The target is an SMI1/KNR4 family protein from Bacillales.

Target sequence: MIFEKISFYPGKITYEDFDIDINKPLDFEDDGLKEDMFKVQYPDNFILDIGWYSGVNKFNIYIIKDFDWDNPIKKTECDLVDLYSKTETYAVYIRDLLSN

Starting nanobody, numbered sequentially along the chain: EVQLVESGGGLVQPGGSLRLSCAASGRGFRIDYRGWFRQAPGKGRELVASISSYLGVTYYPDSVEGRFTISRDNAKRMVYLQMNSLRAEDTAVYYCAAVVRIRGRIPSAYWGQGTQVTVSS

Predicted structure:
């Protein structure tokens, strides 16, 4: 589990299909690289949404409020090497929003 | 081409119950989340229940926790909201929502036209 050391509290994982081998070079044709790979839902209906978008060959990480993917709270693109750290940063960001 | 239709709203006394239903129509899509939002006059729209399609994880804000229950029938593309112990402050238009995923696109939210729930003596 790539994110096993990241706390998503108080969010709950609502989707997890992260089926790629992170110890090998990415194969852009890998079936495990898809738009719906990992999702966490939080209080106040924030959603952390991670997937691969082949149009840019990058992971995208979204923070969404109230189901509005057209106007994300935050969005970034990254390569695999940055995915863990950016996911952790985004999880901390949501937790900080909910504390205030 | 996704359409959502709510039903089950109405007038009810405090302490009463109502059950809302929402049917989704259309083909060629997946639904990642179903939810119920409400909007009282002069107020913003707020989530009152959601359920994830894959894991069936539910969420309720504190204002309705223990009183409202979301459930689903994926085969019939239905979602339901059982509302118990209703209070005057639950008076609002209730909207069902679905997060729809189509391959190659970011998800989109679809909304019903709303159903009025009025809690009054």
């Amino acid at each position: 589990m790539i994110f096993e050391k990241i706390s998503f509290y108080p969010g709950k994982i609502t989707y997890e299909d992260f089926d790629i081998d992170i110890n090998k070079p990415l194969d852009f044709e890998d079936d495990g690289l898809k738009e719906d790979m990992f999702k966490v839902q939080y209080p106040d209906n924030f959603i952390l949404d991670i997937g691969w978008y082949s149009g840019v060959n990058k992971f995208n990480i979204y923070i969404i409020k109230d189901f509005d993917w057209d106007n994300p709270i935050k969005k970034t693109e990254c390569d695999l090497v940055d995915l863990y750290s950016k996911t952790e940063t985004y999880a901390v960001y949501i937790r900080d929003l909910l504390s205030n | 081409e996704v359409q959502l239709v709510e039903s089950g709203g109405g007038l009810v006394q405090p302490g009463g119950s109502l059950r809302l239903s929402c049917a989704a129509s259309g083909r060629g899509f997946r639904i990642d989340y179903r939810g119920w939002f409400r909007q009282a006059p002069g107020k913003g729209r707020e989530l009152v229940a959601s359920i994830s399609s894959y894991l069936g994880v539910t969420y309720y804000p504190d204002s309705v926790e223990g009183r409202f229950t979301i459930s689903r029938d994926n085969a019939k593309r239905m979602v339901y909201l059982q509302m118990n112990s209703l209070r005057a402050e639950d008076t609002a238009v209730y909207y069902c929502a679905a997060v729809v995923r189509i391959r190659g696109r970011i998800p989109s939210a679809y909304w019903g036209q709303g159903t009025q729930v009025t809690v009054s003596s």

All structures and outcomes below were computed, so they are plausible but untested predictions.

The first design mutated the binder's Val57 to Ile, Ala97 to Phe and Ile106 to Leu. In CDR2, Val57 had touched target Lys12 and Thr14; in CDR3, Ala97 had touched target Phe67, and Ile106 target Tyr53 and Trp69. According to the structural model, the mutations greatly decreased binding, and the starting design remained the baseline. Leu106 traded target Tyr53 for Tyr62, while binder Tyr33 lost contact with Phe67. The bulky Phe97 may have crowded that target ring.

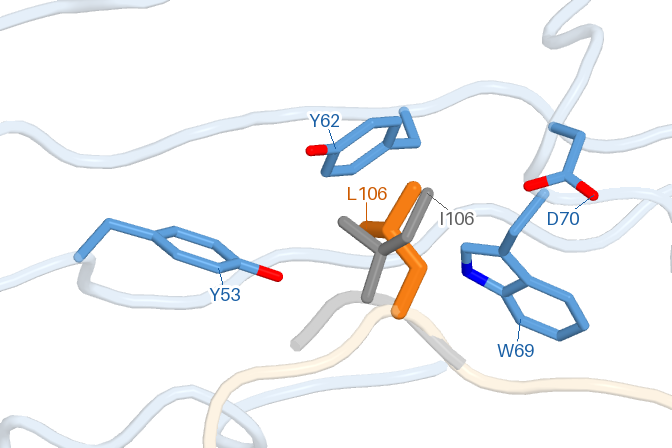
Ile106 to Leu near target Tyr53, Tyr62, Trp69 and Asp70, with the old side chain gray, the new one orange and target residues blue. In every panel, a dashed line is a polar contact in that particular model; the description keeps to bonds found in a majority of the models.

The second design changed Tyr33 to Trp and Ser50 to Asn. Tyr33, in CDR1, had hydrogen-bonded to target Thr14 and lain against Lys39, Gln41, Ile47 and Phe67. Ser50, in CDR2, had hydrogen-bonded to target Gln41. Were the binder to take on both, the predicted result would be a large loss of binding. The model could not place this variant reliably, perhaps because two larger side chains competed for space around Gln41.

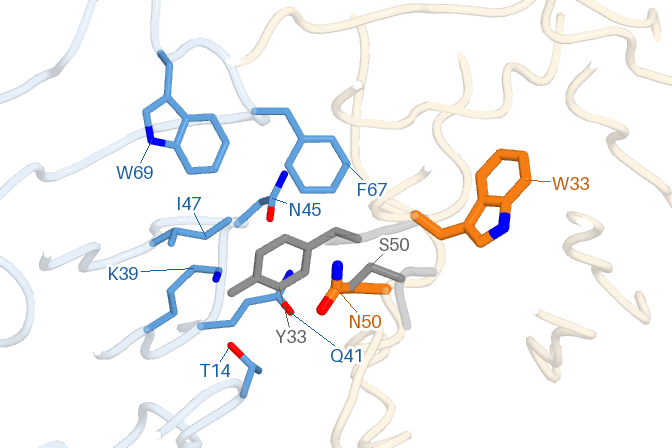
Tyr33 to Trp and Ser50 to Asn, overlaid on the baseline pose near target Thr14, Gln41 and Phe67.

Next, Arg30 to Asn, at a CDR1 residue salt-bridged to target Asp36, was evaluated with Tyr33 to Pro. This binder was predicted to bind far more weakly than the baseline, and its position was uncertain. Asparagine lacks arginine's charge, and proline has neither the reach nor the hydroxyl of tyrosine, so either could have been responsible.

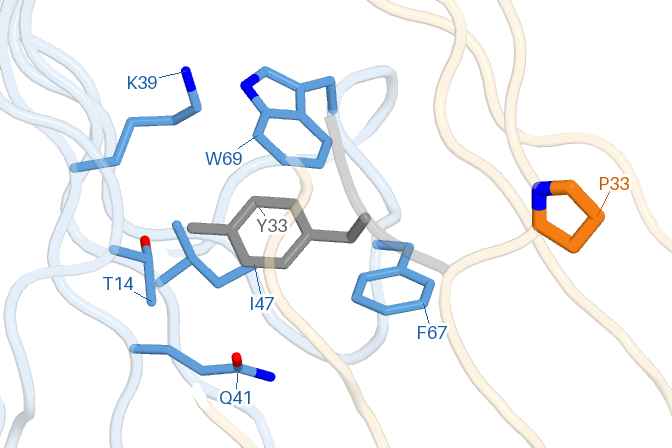
Tyr33 to Pro, overlaid on the baseline pose near target Thr14, Ile47 and Phe67.

The fourth design combined Tyr33 to Glu, Tyr59 to Val and Ala109 to Trp. Tyr59, in CDR2, had rested on target Pro43 and hydrogen-bonded to the Asp44 backbone; Ala109, in CDR3, had touched target Phe67. The model indicated sharply decreased binding and gave no dependable pose. Removing two aromatic rings and putting a charge beside target Ile47 and Phe67 probably spoiled the fit.

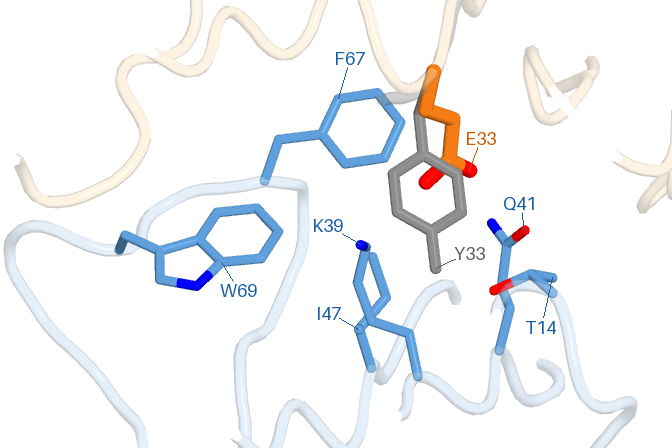
Tyr33 to Glu, overlaid on the baseline pose near target Lys39, Ile47 and Phe67.

Tyr59 to Arg and Ala97 to Asp altered the residues facing target Pro43 and Phe67, respectively. Adopting them would bring a large predicted loss of binding. No reliable complex emerged. Burying a charge against a nonpolar ring costs it its surrounding water, which may have mattered at both sites.

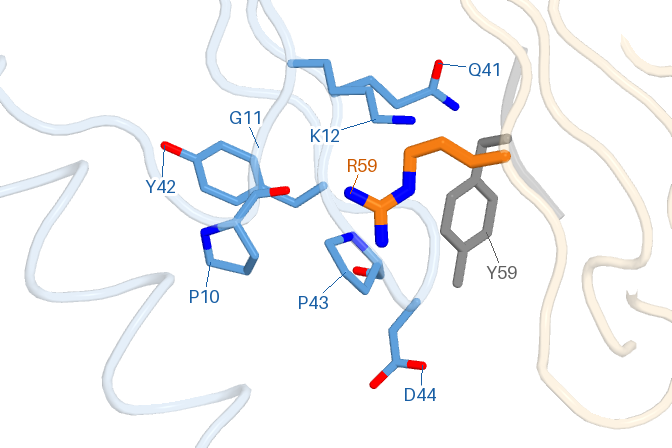
Tyr59 to Arg, overlaid on the baseline pose near target Tyr42, Pro43 and Asp44.

The sixth design paired Tyr33 to Ile with Val99 to Leu, at a CDR3 residue that had contacted target Phe67 and Trp69. It was computed to bind much more weakly than the baseline, with no settled orientation. Both new residues were hydrophobic, which suggested that this region also required a particular shape or the hydrogen bond to target Thr14.

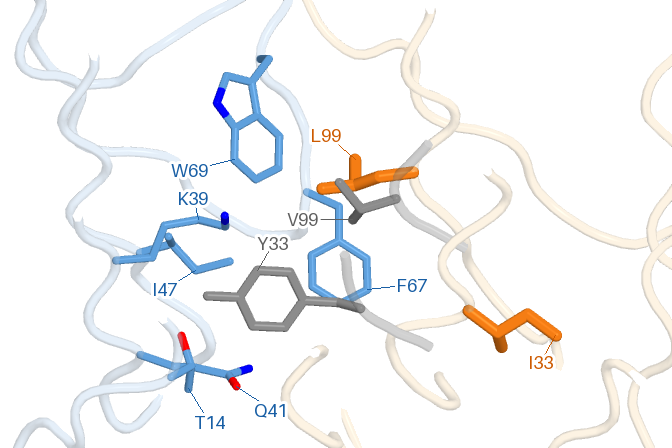
Tyr33 to Ile and Val99 to Leu, overlaid on the baseline pose near target Thr14, Phe67 and Trp69.

Ser50 to Val, Tyr59 to Leu and Pro107 to Met followed. The old residues had met target Gln41, Pro43 and, from CDR3, Trp69, respectively. In the model, these mutations greatly decreased binding. Val50 still touched Gln41, Leu59 lay along target Gln41 to Pro43, and Met107 reached target Lys39. However, the hydrogen bonds from positions 50 and 59 vanished, as did the salt bridge from binder Asp32 to Lys39. The added packing apparently did not compensate.

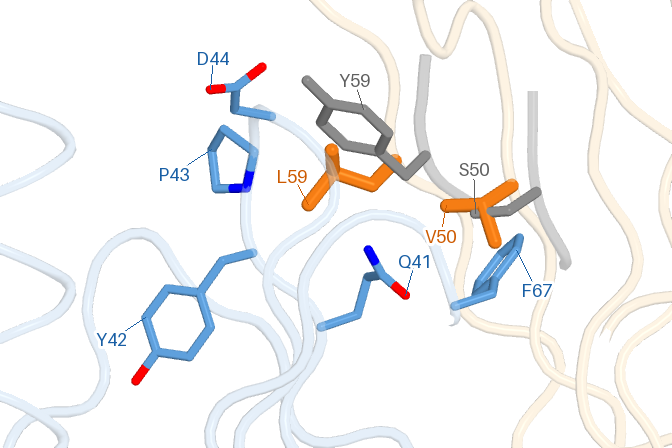
Tyr59 to Leu and Ser50 to Val near target Gln41, Tyr42 and Pro43.

The eighth design carried Asp32 to Leu, Leu55 to Ser and Ser108 to Pro. Asp32, in CDR1, had paired with target Lys39, and Leu55, in CDR2, had touched target Thr14; Ser108, in CDR3, had made no lasting contact. The expected result of adopting them would be a severe loss of binding. The pose was unreliable. Losing the salt bridge was one plausible cause, and a proline-induced change in the loop's shape another.

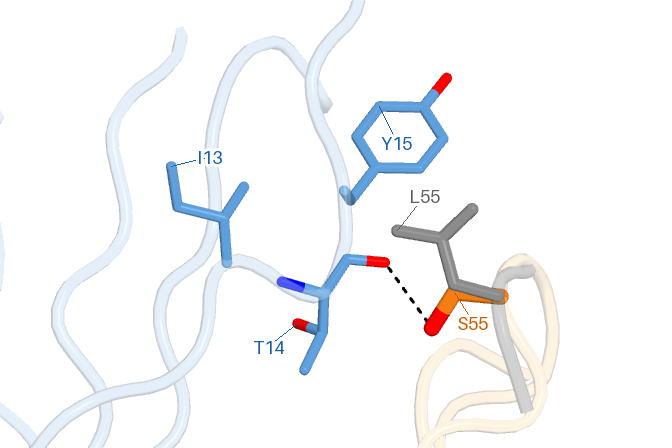
Leu55 to Ser near target Ile13, Thr14 and Tyr15.

Tyr59 to Lys, beside target Pro43, was then evaluated with Val99 to Thr, beside target Phe67 and Trp69. Predicted binding was far weaker than the baseline's, and the binder could not be confidently placed. Threonine matches valine in shape but brings a hydroxyl, probably a poor partner for those rings, while lysine offered Pro43 no flat face.

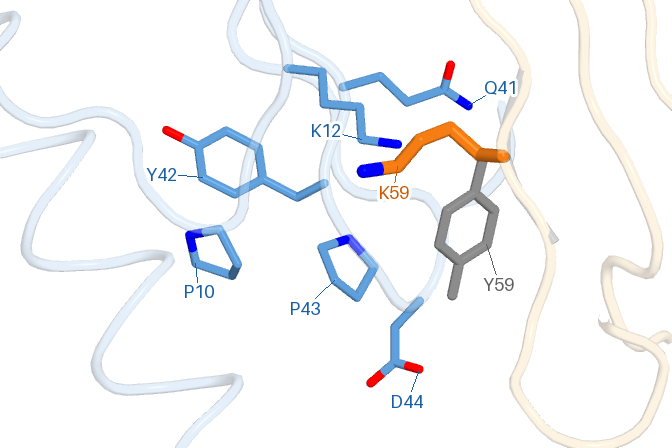
Tyr59 to Lys, overlaid on the baseline pose near target Lys12, Tyr42 and Pro43.

The tenth design changed Arg30 to Tyr and Tyr33 to Trp, at the CDR1 partners of target Asp36 and Thr14. According to the model, binding fell steeply, and the geometry was uncertain. Both Trp33 designs had now fared badly, hinting that an aromatic ring alone was insufficient there, though each carried a second mutation.

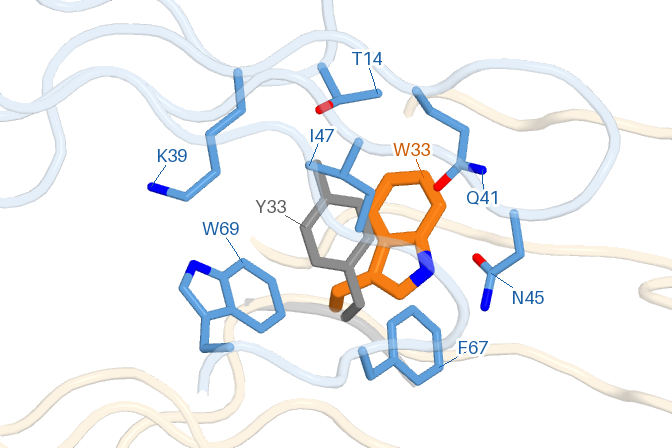
Tyr33 to Trp near target Thr14, Lys39, Gln41 and Phe67.

Ser50 to Lys, Ser52 to Thr and Leu55 to Phe all lay in CDR2, where Ser50 had bonded to target Gln41 and the other two had touched target Thr14. Taking them on would cause a major predicted loss of binding. The model found no convincing arrangement. All three side chains grew, possibly holding the loop away from the target's strand.

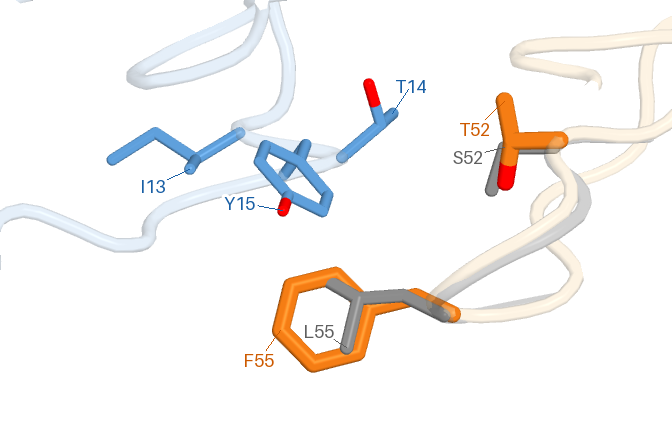
Leu55 to Phe and Ser52 to Thr near target Ile13, Thr14 and Tyr15.

The twelfth design replaced the same serines, facing target Gln41 and Thr14, through Ser50 to Phe and Ser52 to Pro. It was predicted to bind far less well than the baseline and lacked a trustworthy pose. Every replacement for Ser50 had been larger and had appeared in a poor design, suggesting limited room beside Gln41.

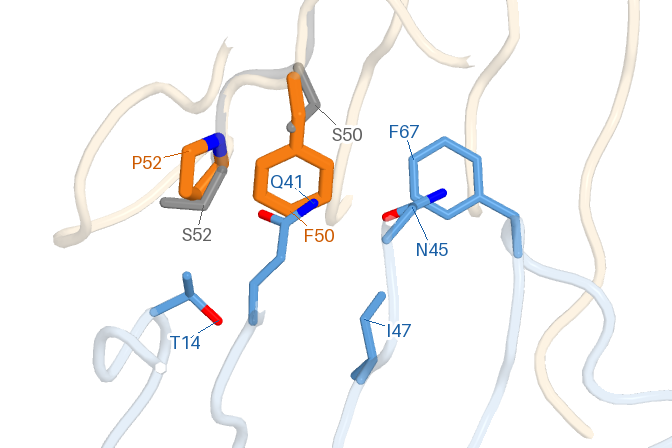
Ser50 to Phe and Ser52 to Pro, overlaid on the baseline pose near target Thr14, Gln41 and Ile47.

Thr58 to Asp, Tyr59 to Asp and Ala97 to Asn came next. Thr58, in CDR2, had only grazed target Lys12, while the others had met target Pro43 and Phe67. Modelled binding decreased greatly, and the placement was doubtful. The new acids may have been repelled by target Asp44, and asparagine was probably too large or polar for the space beside Phe67.

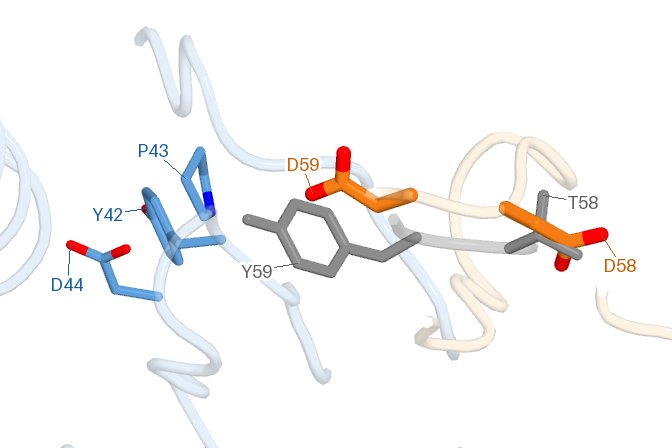
Tyr59 to Asp and Thr58 to Asp, overlaid on the baseline pose near target Tyr42, Pro43 and Asp44.

The fourteenth design comprised Arg30 to Ser, Leu55 to Met and Gly104 to Leu. Arg30 had paired with target Asp36, Leu55 had touched target Thr14, and the Gly104 backbone, in CDR3, had hydrogen-bonded to target Glu35. The predicted result of adopting them would be a loss of binding, though a milder one than before. Leu104 kept the backbone bond and Met55 added target Ile13, but Ser30 no longer engaged the target. Binder Arg101 formed a salt bridge with Asp36, perhaps only partly replacing the lost one.

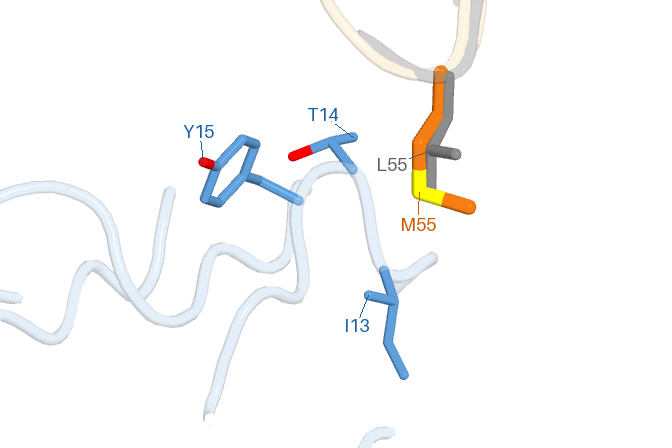
Leu55 to Met near target Ile13, Thr14 and Tyr15.

Ser52 to Arg and Tyr54 to Arg were evaluated at CDR2 residues that had rested on target Thr14 and Tyr15. This binder was expected to bind far more weakly than the baseline, and no clear pose was obtained. Two long, charged side chains likely fitted poorly where a small residue and a ring had lain.

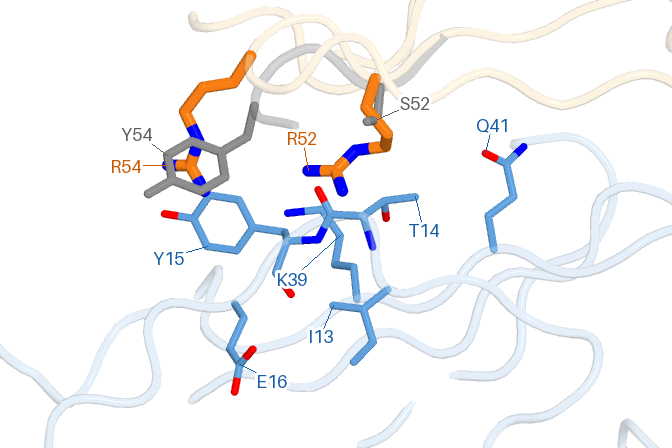
Tyr54 to Arg and Ser52 to Arg, overlaid on the baseline pose near target Thr14, Tyr15 and Glu16.

The sixteenth design made the mutations Asp32 to Glu, Leu55 to Lys and Ile106 to Val. The old residues had contacted target Lys39, Thr14, and Tyr53 and Trp69, respectively. According to the model, binding increased, and all three were carried into a new baseline. Glu32 kept the salt bridge to Lys39 despite lying near the like-charged target Asp36. Val106 added target Tyr62 to its neighbours, while Lys55 made no persistent contact. Binder Tyr54 gained target Thr14, and the binder's Thr58 backbone hydrogen-bonded to target Lys12. The loops may have seated more closely, but no single mutation could be credited.

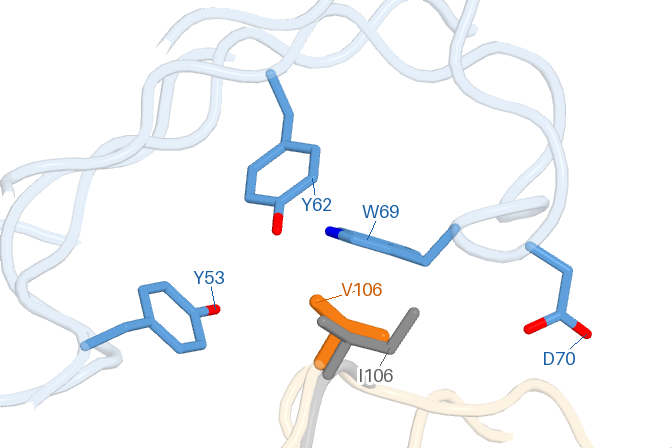
Ile106 to Val near target Tyr53, Tyr62 and Trp69.

On this baseline came Glu32 to Met, Arg103 to His and Pro107 to Ala. Glu32 had paired with target Lys39; in CDR3, Arg103 had brushed target Glu35 and Pro107 had touched target Trp69. Were the binder to accept these, it would suffer a large predicted loss of binding. Met32 lay against target Tyr15, Asp36 and Lys39 but could form no salt bridge, and the contacts just gained by binder Tyr54 and Thr58 disappeared. His103 and Ala107 kept their partners, although removing the proline may have loosened the loop.

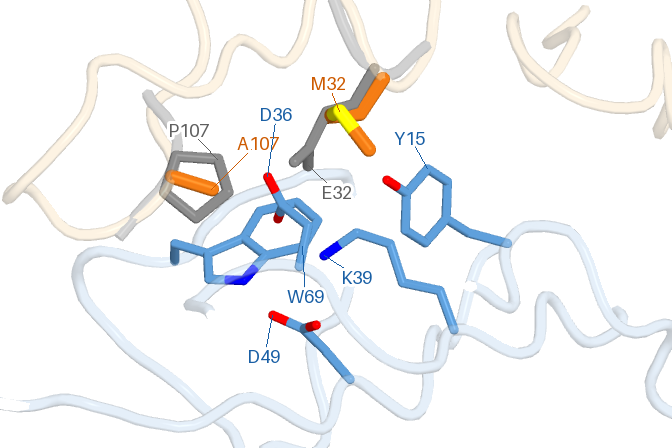
Glu32 to Met and Pro107 to Ala near target Tyr15, Asp36, Lys39 and Trp69.

Tyr59 to Phe and Val106 to Tyr were evaluated together. In the baseline, Tyr59 had touched target Tyr42 and Pro43 and bonded to the Asp44 backbone, while Val106 had sat among target Tyr53, Tyr62 and Trp69. This binder was predicted to bind more strongly and became the baseline. Phe59 gave up the hydrogen bond but spread across target Lys12, Gln41, Tyr42 and Pro43, suggesting that the ring mattered more than the hydroxyl. Tyr106 left Tyr53, kept Tyr62 and Trp69, and hydrogen-bonded to target Asp70. Either mutation could have outweighed the loss of binder Thr58's backbone bond.

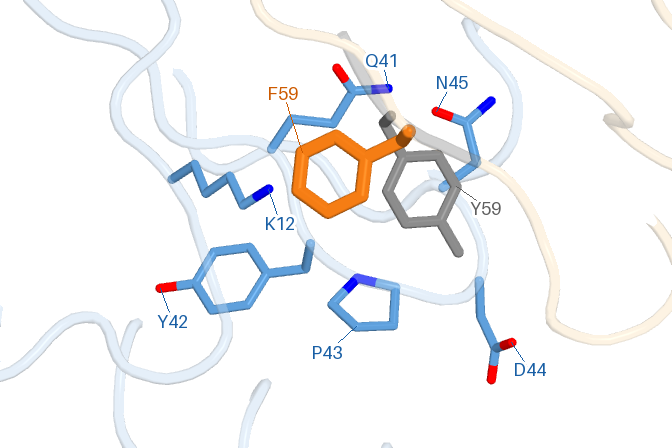
Tyr59 to Phe near target Lys12, Gln41, Tyr42 and Pro43.

The nineteenth design changed Glu32 to Arg, Phe59 to Tyr and Tyr106 to Asp, at residues that had engaged target Lys39, the stretch from Gln41 to Pro43, and Tyr62, Trp69 and Asp70, respectively. In the model, binding decreased greatly and the binder shifted. Arg32 formed salt bridges with target Asp36 and Asp49, Asp106 bonded to target Tyr62 and Lys75, and Tyr59 touched only Gln41. Binder Tyr33 lost target Thr14 and Gln41. The new charge pairs seemed to have drawn the binder into a poorer position.

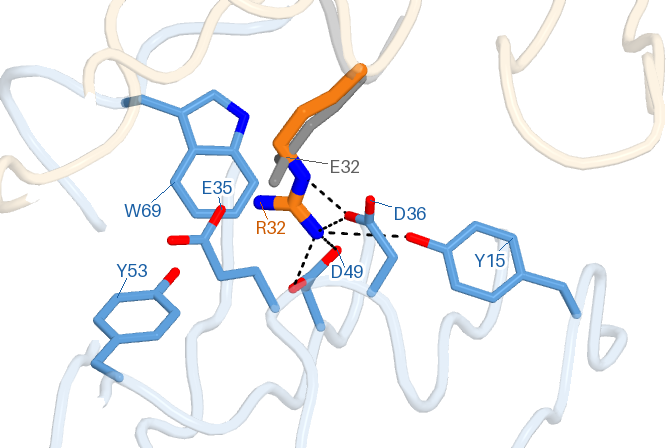
Glu32 to Arg, with the old binder overlaid on the new pose, near target Glu35, Asp36 and Asp49.

The best design overall was the eighteenth, which carried Asp32 to Glu, Leu55 to Lys, Tyr59 to Phe and Ile106 to Tyr. It had a confidently modelled interface and was predicted to bind far better than the starting nanobody.

Its sequence: EVQLVESGGGLVQPGGSLRLSCAASGRGFRIEYRGWFRQAPGKGRELVASISSYKGVTFYPDSVEGRFTISRDNAKRMVYLQMNSLRAEDTAVYYCAAVVRIRGRYPSAYWGQGTQVTVSS

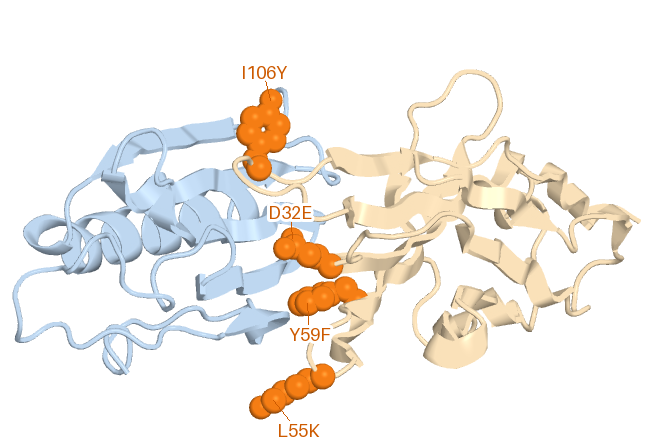
The final complex, with the target pale blue, the binder pale orange and the side chains that differ from the start as orange spheres.

Because mutations always came in groups, the preferences at individual positions remained inferences. The predictions favored keeping binder Tyr33, which bonded to target Thr14 while reaching Ile47 and Phe67, and keeping small serines at binder positions 50 and 52. Target Phe67 and Trp69 were best met by the binder's compact, nonpolar Ala97, Val99, Pro107 and Ala109, alongside framework Phe37. The best design placed phenylalanine at 59, against target Tyr42 and Pro43, and tyrosine at 106, where its ring met target Tyr62 and Trp69 and its hydroxyl could reach Asp70.

Among charges, the predictions favored an acid at binder position 32 for target Lys39, and Arg30 for target Asp36; the best design also paired binder Arg105 with target Asp70. Binder position 55 needed no direct contact. The predictions disfavored replacing Tyr33, enlarging the two serines, putting polar or bulky groups against target Phe67, and removing the ring at 59. New contacts, even salt bridges, were of little predicted value when they came at the cost of these.